# Mutating a minibinder against a head-tail adaptor protein

The target is a head-tail adaptor protein from Alphaproteobacteria.

Target sequence: MSGIAIGEMRERVTLQSPSRTPDGAGGAEVTWTSGATVWAKVEDRGGSERLAGERLAAGTKLRLTIRYRSGITTEMRVLWNARVLNIRAVGNPDGRKRFLVLDCEEET

Starting binder sequence: PSYAEARRKFQAIYDKYGKQEVDDDILRKIAKEIGEAYKGSPNKALARRLFDRFSLDDYIDKYLQ

Co-folded model of the target and the binder:
Amino acid sequence: MSGIAIGEMRERVTLQSPSRTPDGAGGAEVTWTSGATVWAKVEDRGGSERLAGERLAAGTKLRLTIRYRSGITTEMRVLWNARVLNIRAVGNPDGRKRFLVLDCEEET
Amino acid sequence: PSYAEARRKFQAIYDKYGKQEVDDDILRKIAKEIGEAYKGSPNKALARRLFDRFSLDDYIDKYLQ
Repeated sequence: MSGIAIGEMRERVTLQSPSRTPDGAGGAEVTWTSGATVWAKVEDRGGSERLAGERLAAGTKLRLTIRYRSGITTEMRVLWNARVLNIRAVGNPDGRKRFLVLDCEEET
Repeated sequence: PSYAEARRKFQAIYDKYGKQEVDDDILRKIAKEIGEAYKGSPNKALARRLFDRFSLDDYIDKYLQ
């Protein structure tokens, strides 16, 4: 995963964090708080591994690359073009504060 | 002049560095170039837009005076 150019992060995405609030009825309401809106490179991780000319929508897997930020966890999600992407893994490939790779799966 | 200036500055930096791999030196060079361009300027909003467009928000405190 070396070699991302800064100009490749051309998609606008919004990071969201979950908030759990007791609802008074024995459960908890999860709401999503929008945090930063940042630039990302978005790659379709399933498209090249699927049959050419055929697209499978369920469980669409996307890899996002963003500039480094602290506090990104797999409990968070991403909004991109009105699509909800659940973060399944967060990678910092070189251990430095340069960029992060987010392996996401679209919520259906 | 501020909106057109920001677009011109973005393009100049993009032409110089935008196709290079992200590493610490390139990020610092971009941040320094933006910071020098707006040093002492009352219009910090334009500088912040440039930091955002290059995804360098974490460099603002150090490089924008």

Every structure and every effect below comes from comparing computed models, not from measurement.

## The loop beside target Ile6 and the approach to target Trp39

Step 1 is Gln20Ser, which basically pushes predicted binding upward. In this binder loop, Gln20 only grazes target Ile4, Ala5 and Ile6, whereas Ser20 makes a backbone-to-backbone hydrogen bond with Ile6. Binder Leu27 also settles against target Ile6 and binder Arg53 bonds to the backbone of target Met9, although binder Tyr14 and Glu21 lose their packing on target Gly7 and Gly3. The smaller side chain may let the two backbones approach more easily. The mutation is kept.

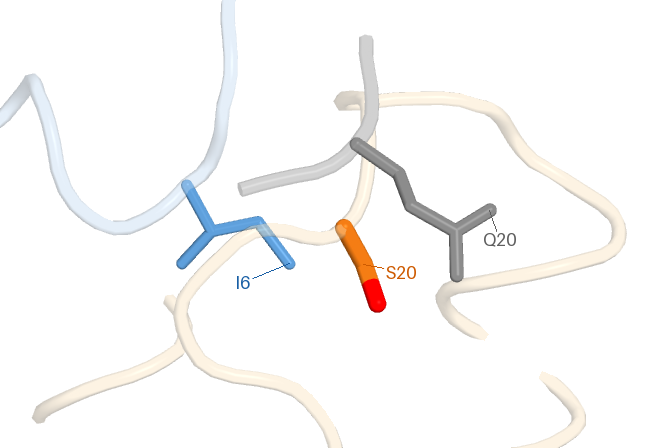
Gln20Ser beside target Ile6, with the old side chain in gray, the new one in orange and target residues in blue. Dashes in these pictures mark polar contacts in a single prediction; some don't hold up in repeat predictions, and the text doesn't count them.

In step 2, the predicted affinity of the Arg53Leu variant comes out far behind that of the best design so far. Arg53, in the binder's third helix, lies against target Trp39 and hydrogen-bonds to the backbone of target Met9. With leucine, the binder has no reliable placement, probably because a short hydrocarbon side chain offers neither arginine's reach nor its hydrogen bond donors. Arg53 stays.

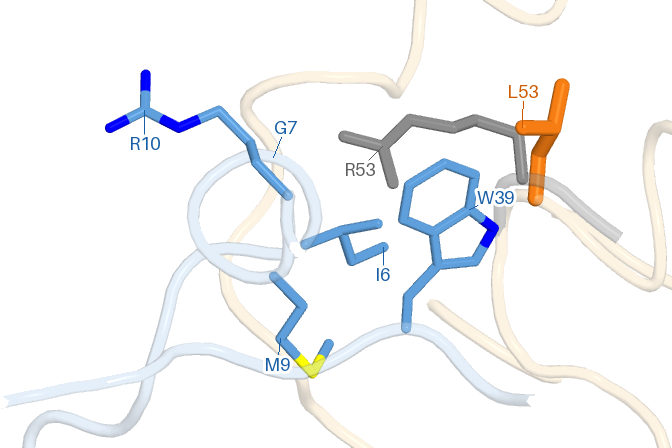
Arg53Leu with target Ile6, Gly7, Met9, Arg10 and Trp39.

Step 3 tries Gly40Lys: if it is engineered into this binder, the target is expected to find it an essentially unchanged partner. Neither residue at this loop position makes lasting contact with the target, so the added charge has no evident partner. Binder Glu21 regains its packing on target Gly3, but the mutation is not kept.

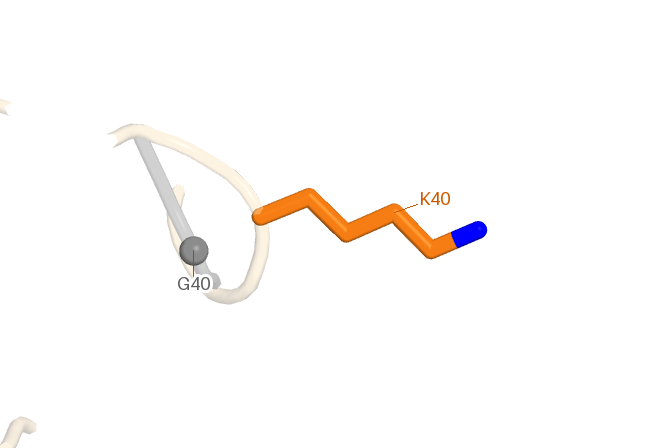
Gly40Lys, with the old binder laid onto the new pose and no target residue close enough to draw.

Given Ser20Lys in step 4, the variant is expected to fall short of the best design so far in binding the target. Lys20 preserves the backbone hydrogen bond with target Ile6, but binder Leu27 no longer rests on that residue. This modest difference does not firmly explain the decline. Ser20 stays.

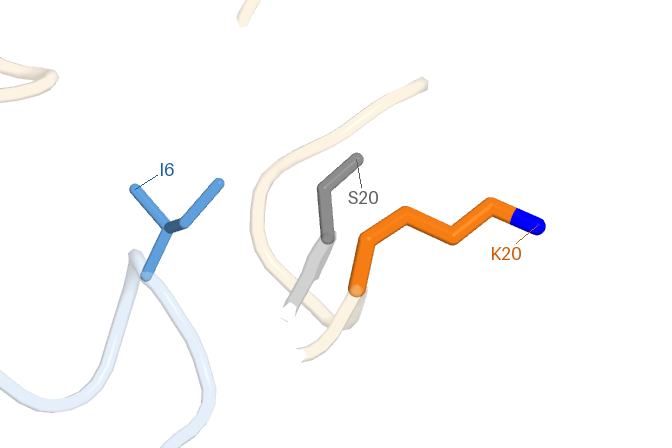
Ser20Lys beside target Ile6.

## Contacts with target Arg67, Gly7 and Met9

In step 5, the binder with Ser55Gly is predicted to outbind the best design so far by a wide margin. Ser55, in the loop after the third helix, packs against target Arg67 and hydrogen-bonds to it through the binder's backbone. Glycine keeps only the hydrogen bond. The salt bridge from binder Asp58 to target Arg67 disappears too, as does the contact between binder Leu27 and target Ile6.

These losses do not explain an improvement. One possibility is that glycine, which can adopt backbone angles unfavorable to other residues, lets the loop meet the target with less strain. Gly55 is carried forward.

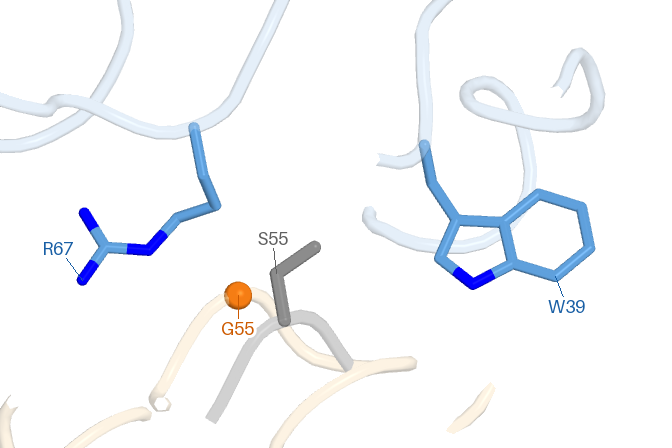
Ser55Gly with target Trp39 and Arg67.

Step 6 introduces Gly18Lys, which is beneficial as far as modelled binding goes. Both residues make the same backbone-to-backbone hydrogen bond from this loop to target Gly7, while binder Ser20 loses its bond with target Ile6. Lysine may help by limiting the loop's flexibility, though the contacts themselves give no explanation. Lys18 joins Ser20 and Gly55 in the best design so far.

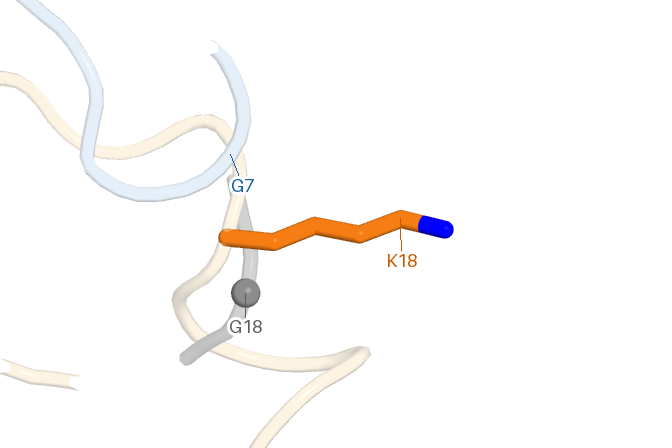
Gly18Lys beside target Gly7.

Step 7 repeats Arg53Leu in this new background, where it pushes predicted binding sharply downward. Once the arginine that engages target Met9 and Trp39 is gone, the complex again cannot be modelled with confidence. The gains at binder positions 18 and 55 apparently cannot compensate, and Arg53 is retained.

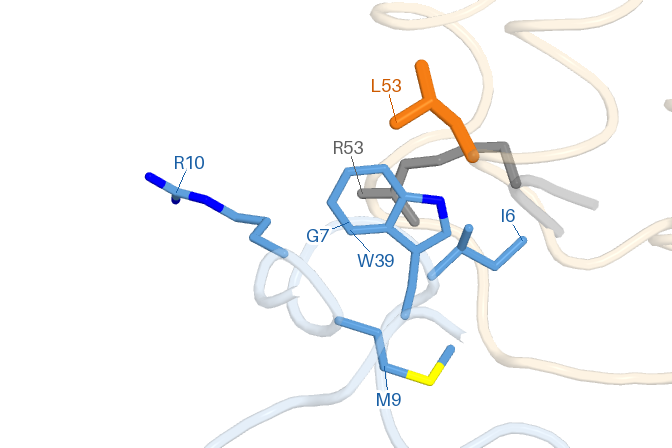
Arg53Leu in the updated binder, with target Ile6, Gly7, Met9, Arg10 and Trp39.

## The loop facing target Ile4 and Arg98

In step 8, the computed affinity of the Val22Leu variant comes out about even with that of the best design so far. Both residues pair with the backbone of target Ile4 and nestle against target Ile4 and Ile6, a patch suited to aliphatic side chains. Leucine also reaches target Arg67 and trades packing on target Arg98 for a backbone hydrogen bond, while binder Asp23 loses its salt bridge to Arg98. The gains and losses may cancel, and Val22 stays.

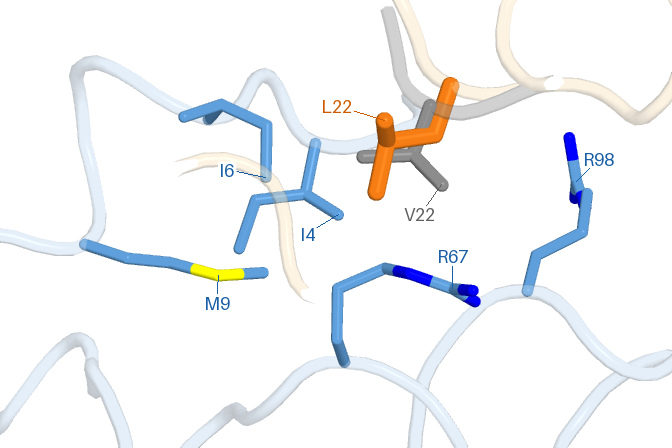
Val22Leu among target Ile4, Ile6, Met9, Arg67 and Arg98.

If Asp23Trp is engineered into the binder, as in step 9, the target is predicted to find it a much looser partner. Asp23 offers a negative charge to target Arg98. Tryptophan replaces that charge with a bulky neutral ring, and no dependable binding arrangement emerges. The missing salt bridge, the added bulk or both could be responsible. Asp23 is retained.

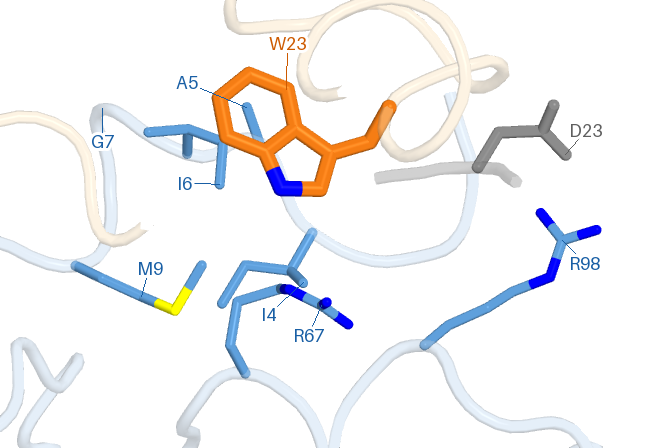
Asp23Trp laid onto the earlier design's pose, with target residues including Ile4, Ile6, Arg67 and Arg98.

Given Glu21Pro in step 10, the variant is expected to roughly equal the best design so far in binding. Glu21 rests on target Gly3, whereas proline only brushes target Ile4, Ala5 and Ile6. Elsewhere, binder Ser20 recovers its backbone bond with target Ile6, binder Val22 meets target Phe99, and binder Asp52 hydrogen-bonds to target Trp39. The additions bring no net advantage, so Glu21 stays.

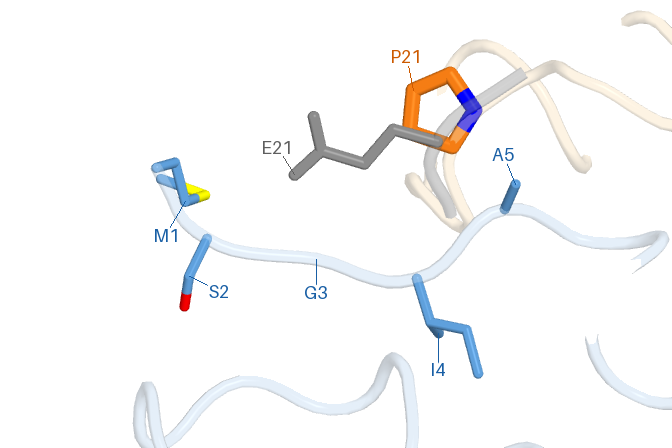
Glu21Pro alongside target Met1 through Ala5.

## The loop near target Trp39 and Arg67

In step 11, the binder with Gly55Leu greatly underperforms the best design so far in predicted binding. Leucine keeps the backbone bond to target Arg67 and adds packing against target Met9, Trp39 and Arg67. The other binder loop adjusts: Ser20 bonds with target Ile6, Glu21 forms a salt bridge with target Arg98, and Val22 exchanges target Arg98 for Met9. The extra contacts may come at the cost of a strained backbone at position 55. The mutation is discarded.

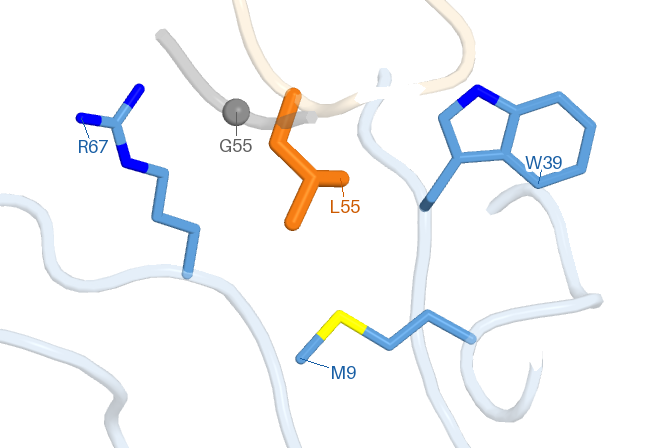
Gly55Leu with target Met9, Trp39 and Arg67.

Step 12 tries Gly55Tyr, which is detrimental as far as predicted binding goes. Tyrosine gives up the backbone bond to target Arg67, bonds instead to the backbone of target Ile6, and lies against target Ile6, Met9, Trp39 and Arg67. Binder Ser20, Asp24 and Asp52 gain polar contacts with target Ile6, Arg67 and Trp39, respectively, while binder Asp23 loses its salt bridge. Tyrosine costs less than the smaller leucine, perhaps because its new contacts partly repay the loss of glycine. Gly55 stays.

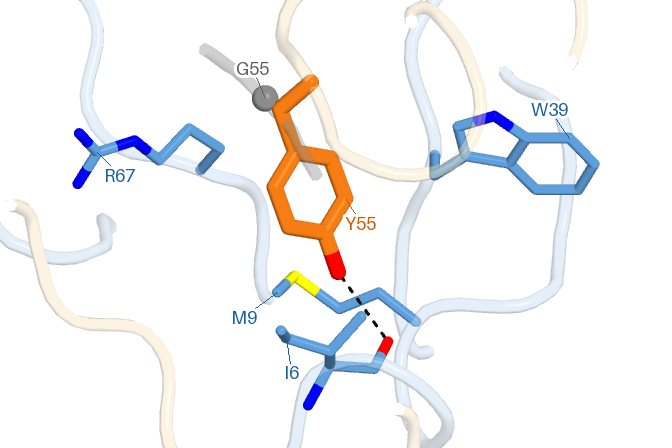
Gly55Tyr with target Ile6, Met9, Trp39 and Arg67.

Step 13 is the reversion Gly55Ser, which basically pushes computed binding far downward. Serine keeps the backbone bond to target Arg67 and packs against it again, while binder Ser20 and Asp52 gain hydrogen bonds to target Ile6 and Trp39, respectively. That even a small side chain is so costly points to backbone geometry more than bulk. Gly55 is retained.

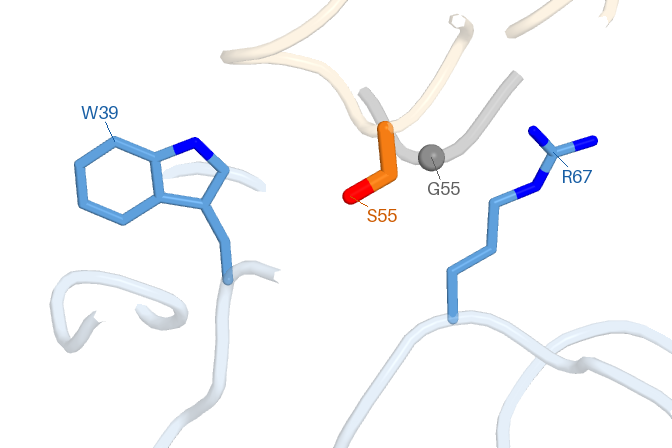
Gly55Ser with target Trp39 and Arg67.

## Side chains along the target's amino-terminal segment

In step 14, the modelled affinity of the Lys19Asp variant comes out about level with that of the best design so far. Either loop residue only skims target Ala5, which may be why reversing the charge matters so little. Binder Lys18 gains a backbone bond with target Ile6, but the mutation is not kept.

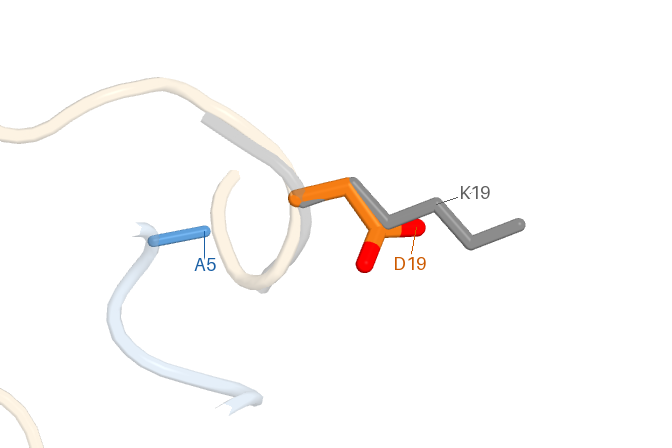
Lys19Asp beside target Ala5.

If Lys18Arg is introduced, as in step 15, the target is expected to find the binder much the same partner. Arginine preserves both the positive charge and the main-chain bond with target Gly7. Binder Ser20 and Val22 add backbone bonds to target Ile6 and Arg98, respectively, without evident benefit. Lys18 stays.

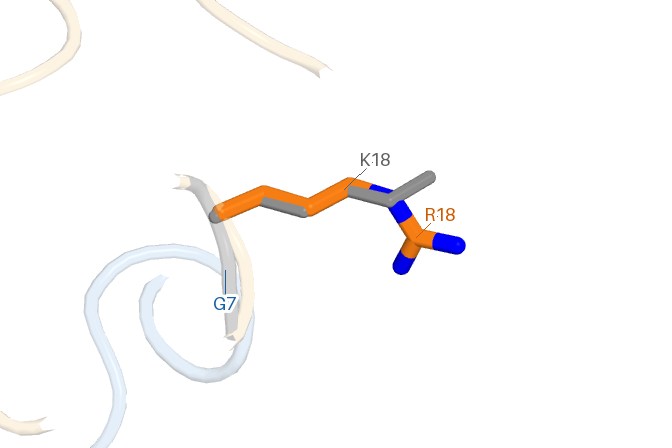
Lys18Arg beside target Gly7.

Given Ser20Leu in step 16, the variant is expected to bind about as well as the best design so far. In this background, serine and leucine alike make only glancing contact with target Ile4, Ala5 and Ile6. Binder Lys18 gains a backbone bond with target Ile6, binder Val22 meets target Ala5, and binder Glu21 replaces Asp23 as the salt bridge partner of target Arg98. Small size is therefore not a general requirement at position 20. Serine is retained.

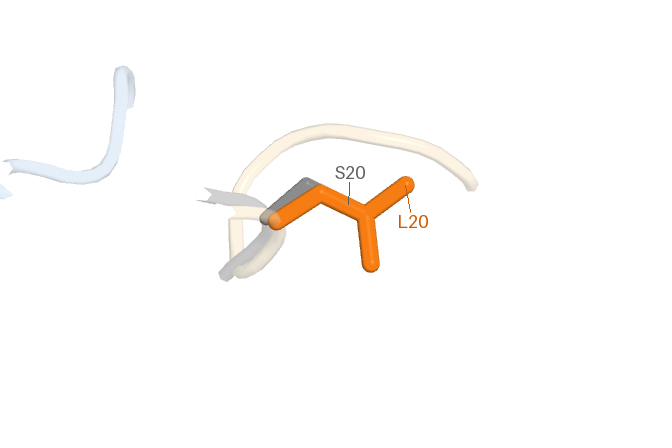
Ser20Leu, with no target residue close enough to draw.

In step 17, the binder with Glu21Val roughly matches the best design so far in predicted binding. Valine rests against target Gly3 just as glutamate does, and binder Ser20 regains its backbone bond with target Ile6. As with proline, the charge at position 21 seems dispensable. The mutation is not carried forward.

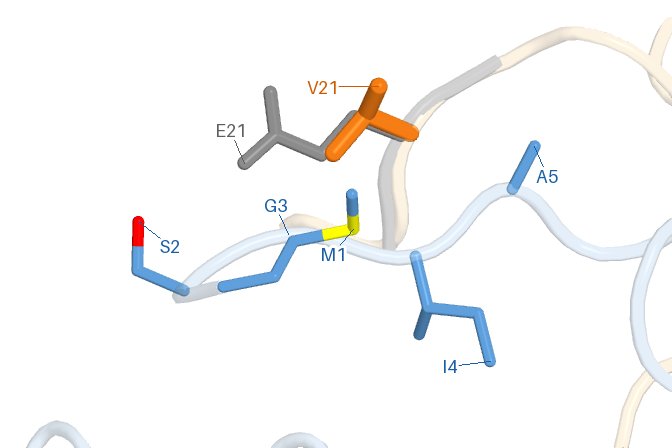
Glu21Val alongside target Met1 through Ala5.

## The interface as a whole

The best design overall is Gly18Lys + Gln20Ser + Ser55Gly. Its interface is modelled with confidence, and it is predicted to bind far better than the starting binder.

Final binder sequence: PSYAEARRKFQAIYDKYKKSEVDDDILRKIAKEIGEAYKGSPNKALARRLFDRFGLDDYIDKYLQ

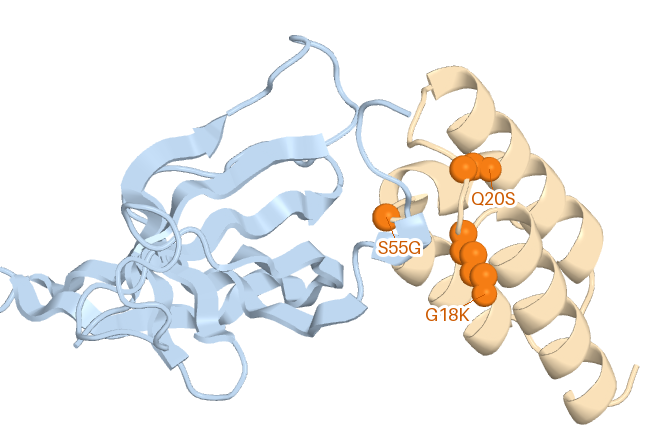
The final complex, with the target in pale blue, the binder in pale orange and side chains that differ from the start as orange spheres.

The predictions favor a binder loop that pairs its backbone with the target's amino-terminal segment, position 18 with target Gly7 and position 22 with target Ile4. Lysine or arginine suits position 18, and valine or leucine suits position 22. Around this pairing, binder Asp23 and Asp52 form salt bridges with target Arg98 and Arg12, while binder Leu27 and Phe54 pack against target Arg67 and Ile6. Of these four, only Asp23 is tested by mutation.

The strongest predicted preferences are for arginine at 53, engaging target Met9 and Trp39, and glycine at 55, offering its backbone to target Arg67. Binder positions 19, 21 and 40 tolerate the substitutions tried. At position 20, serine fares better than glutamine or lysine, and leucine equals it in the final background. The changes to avoid are leucine at 53, tryptophan at 23, and serine, leucine or tyrosine at 55, even where the added side chain makes more contact with the target.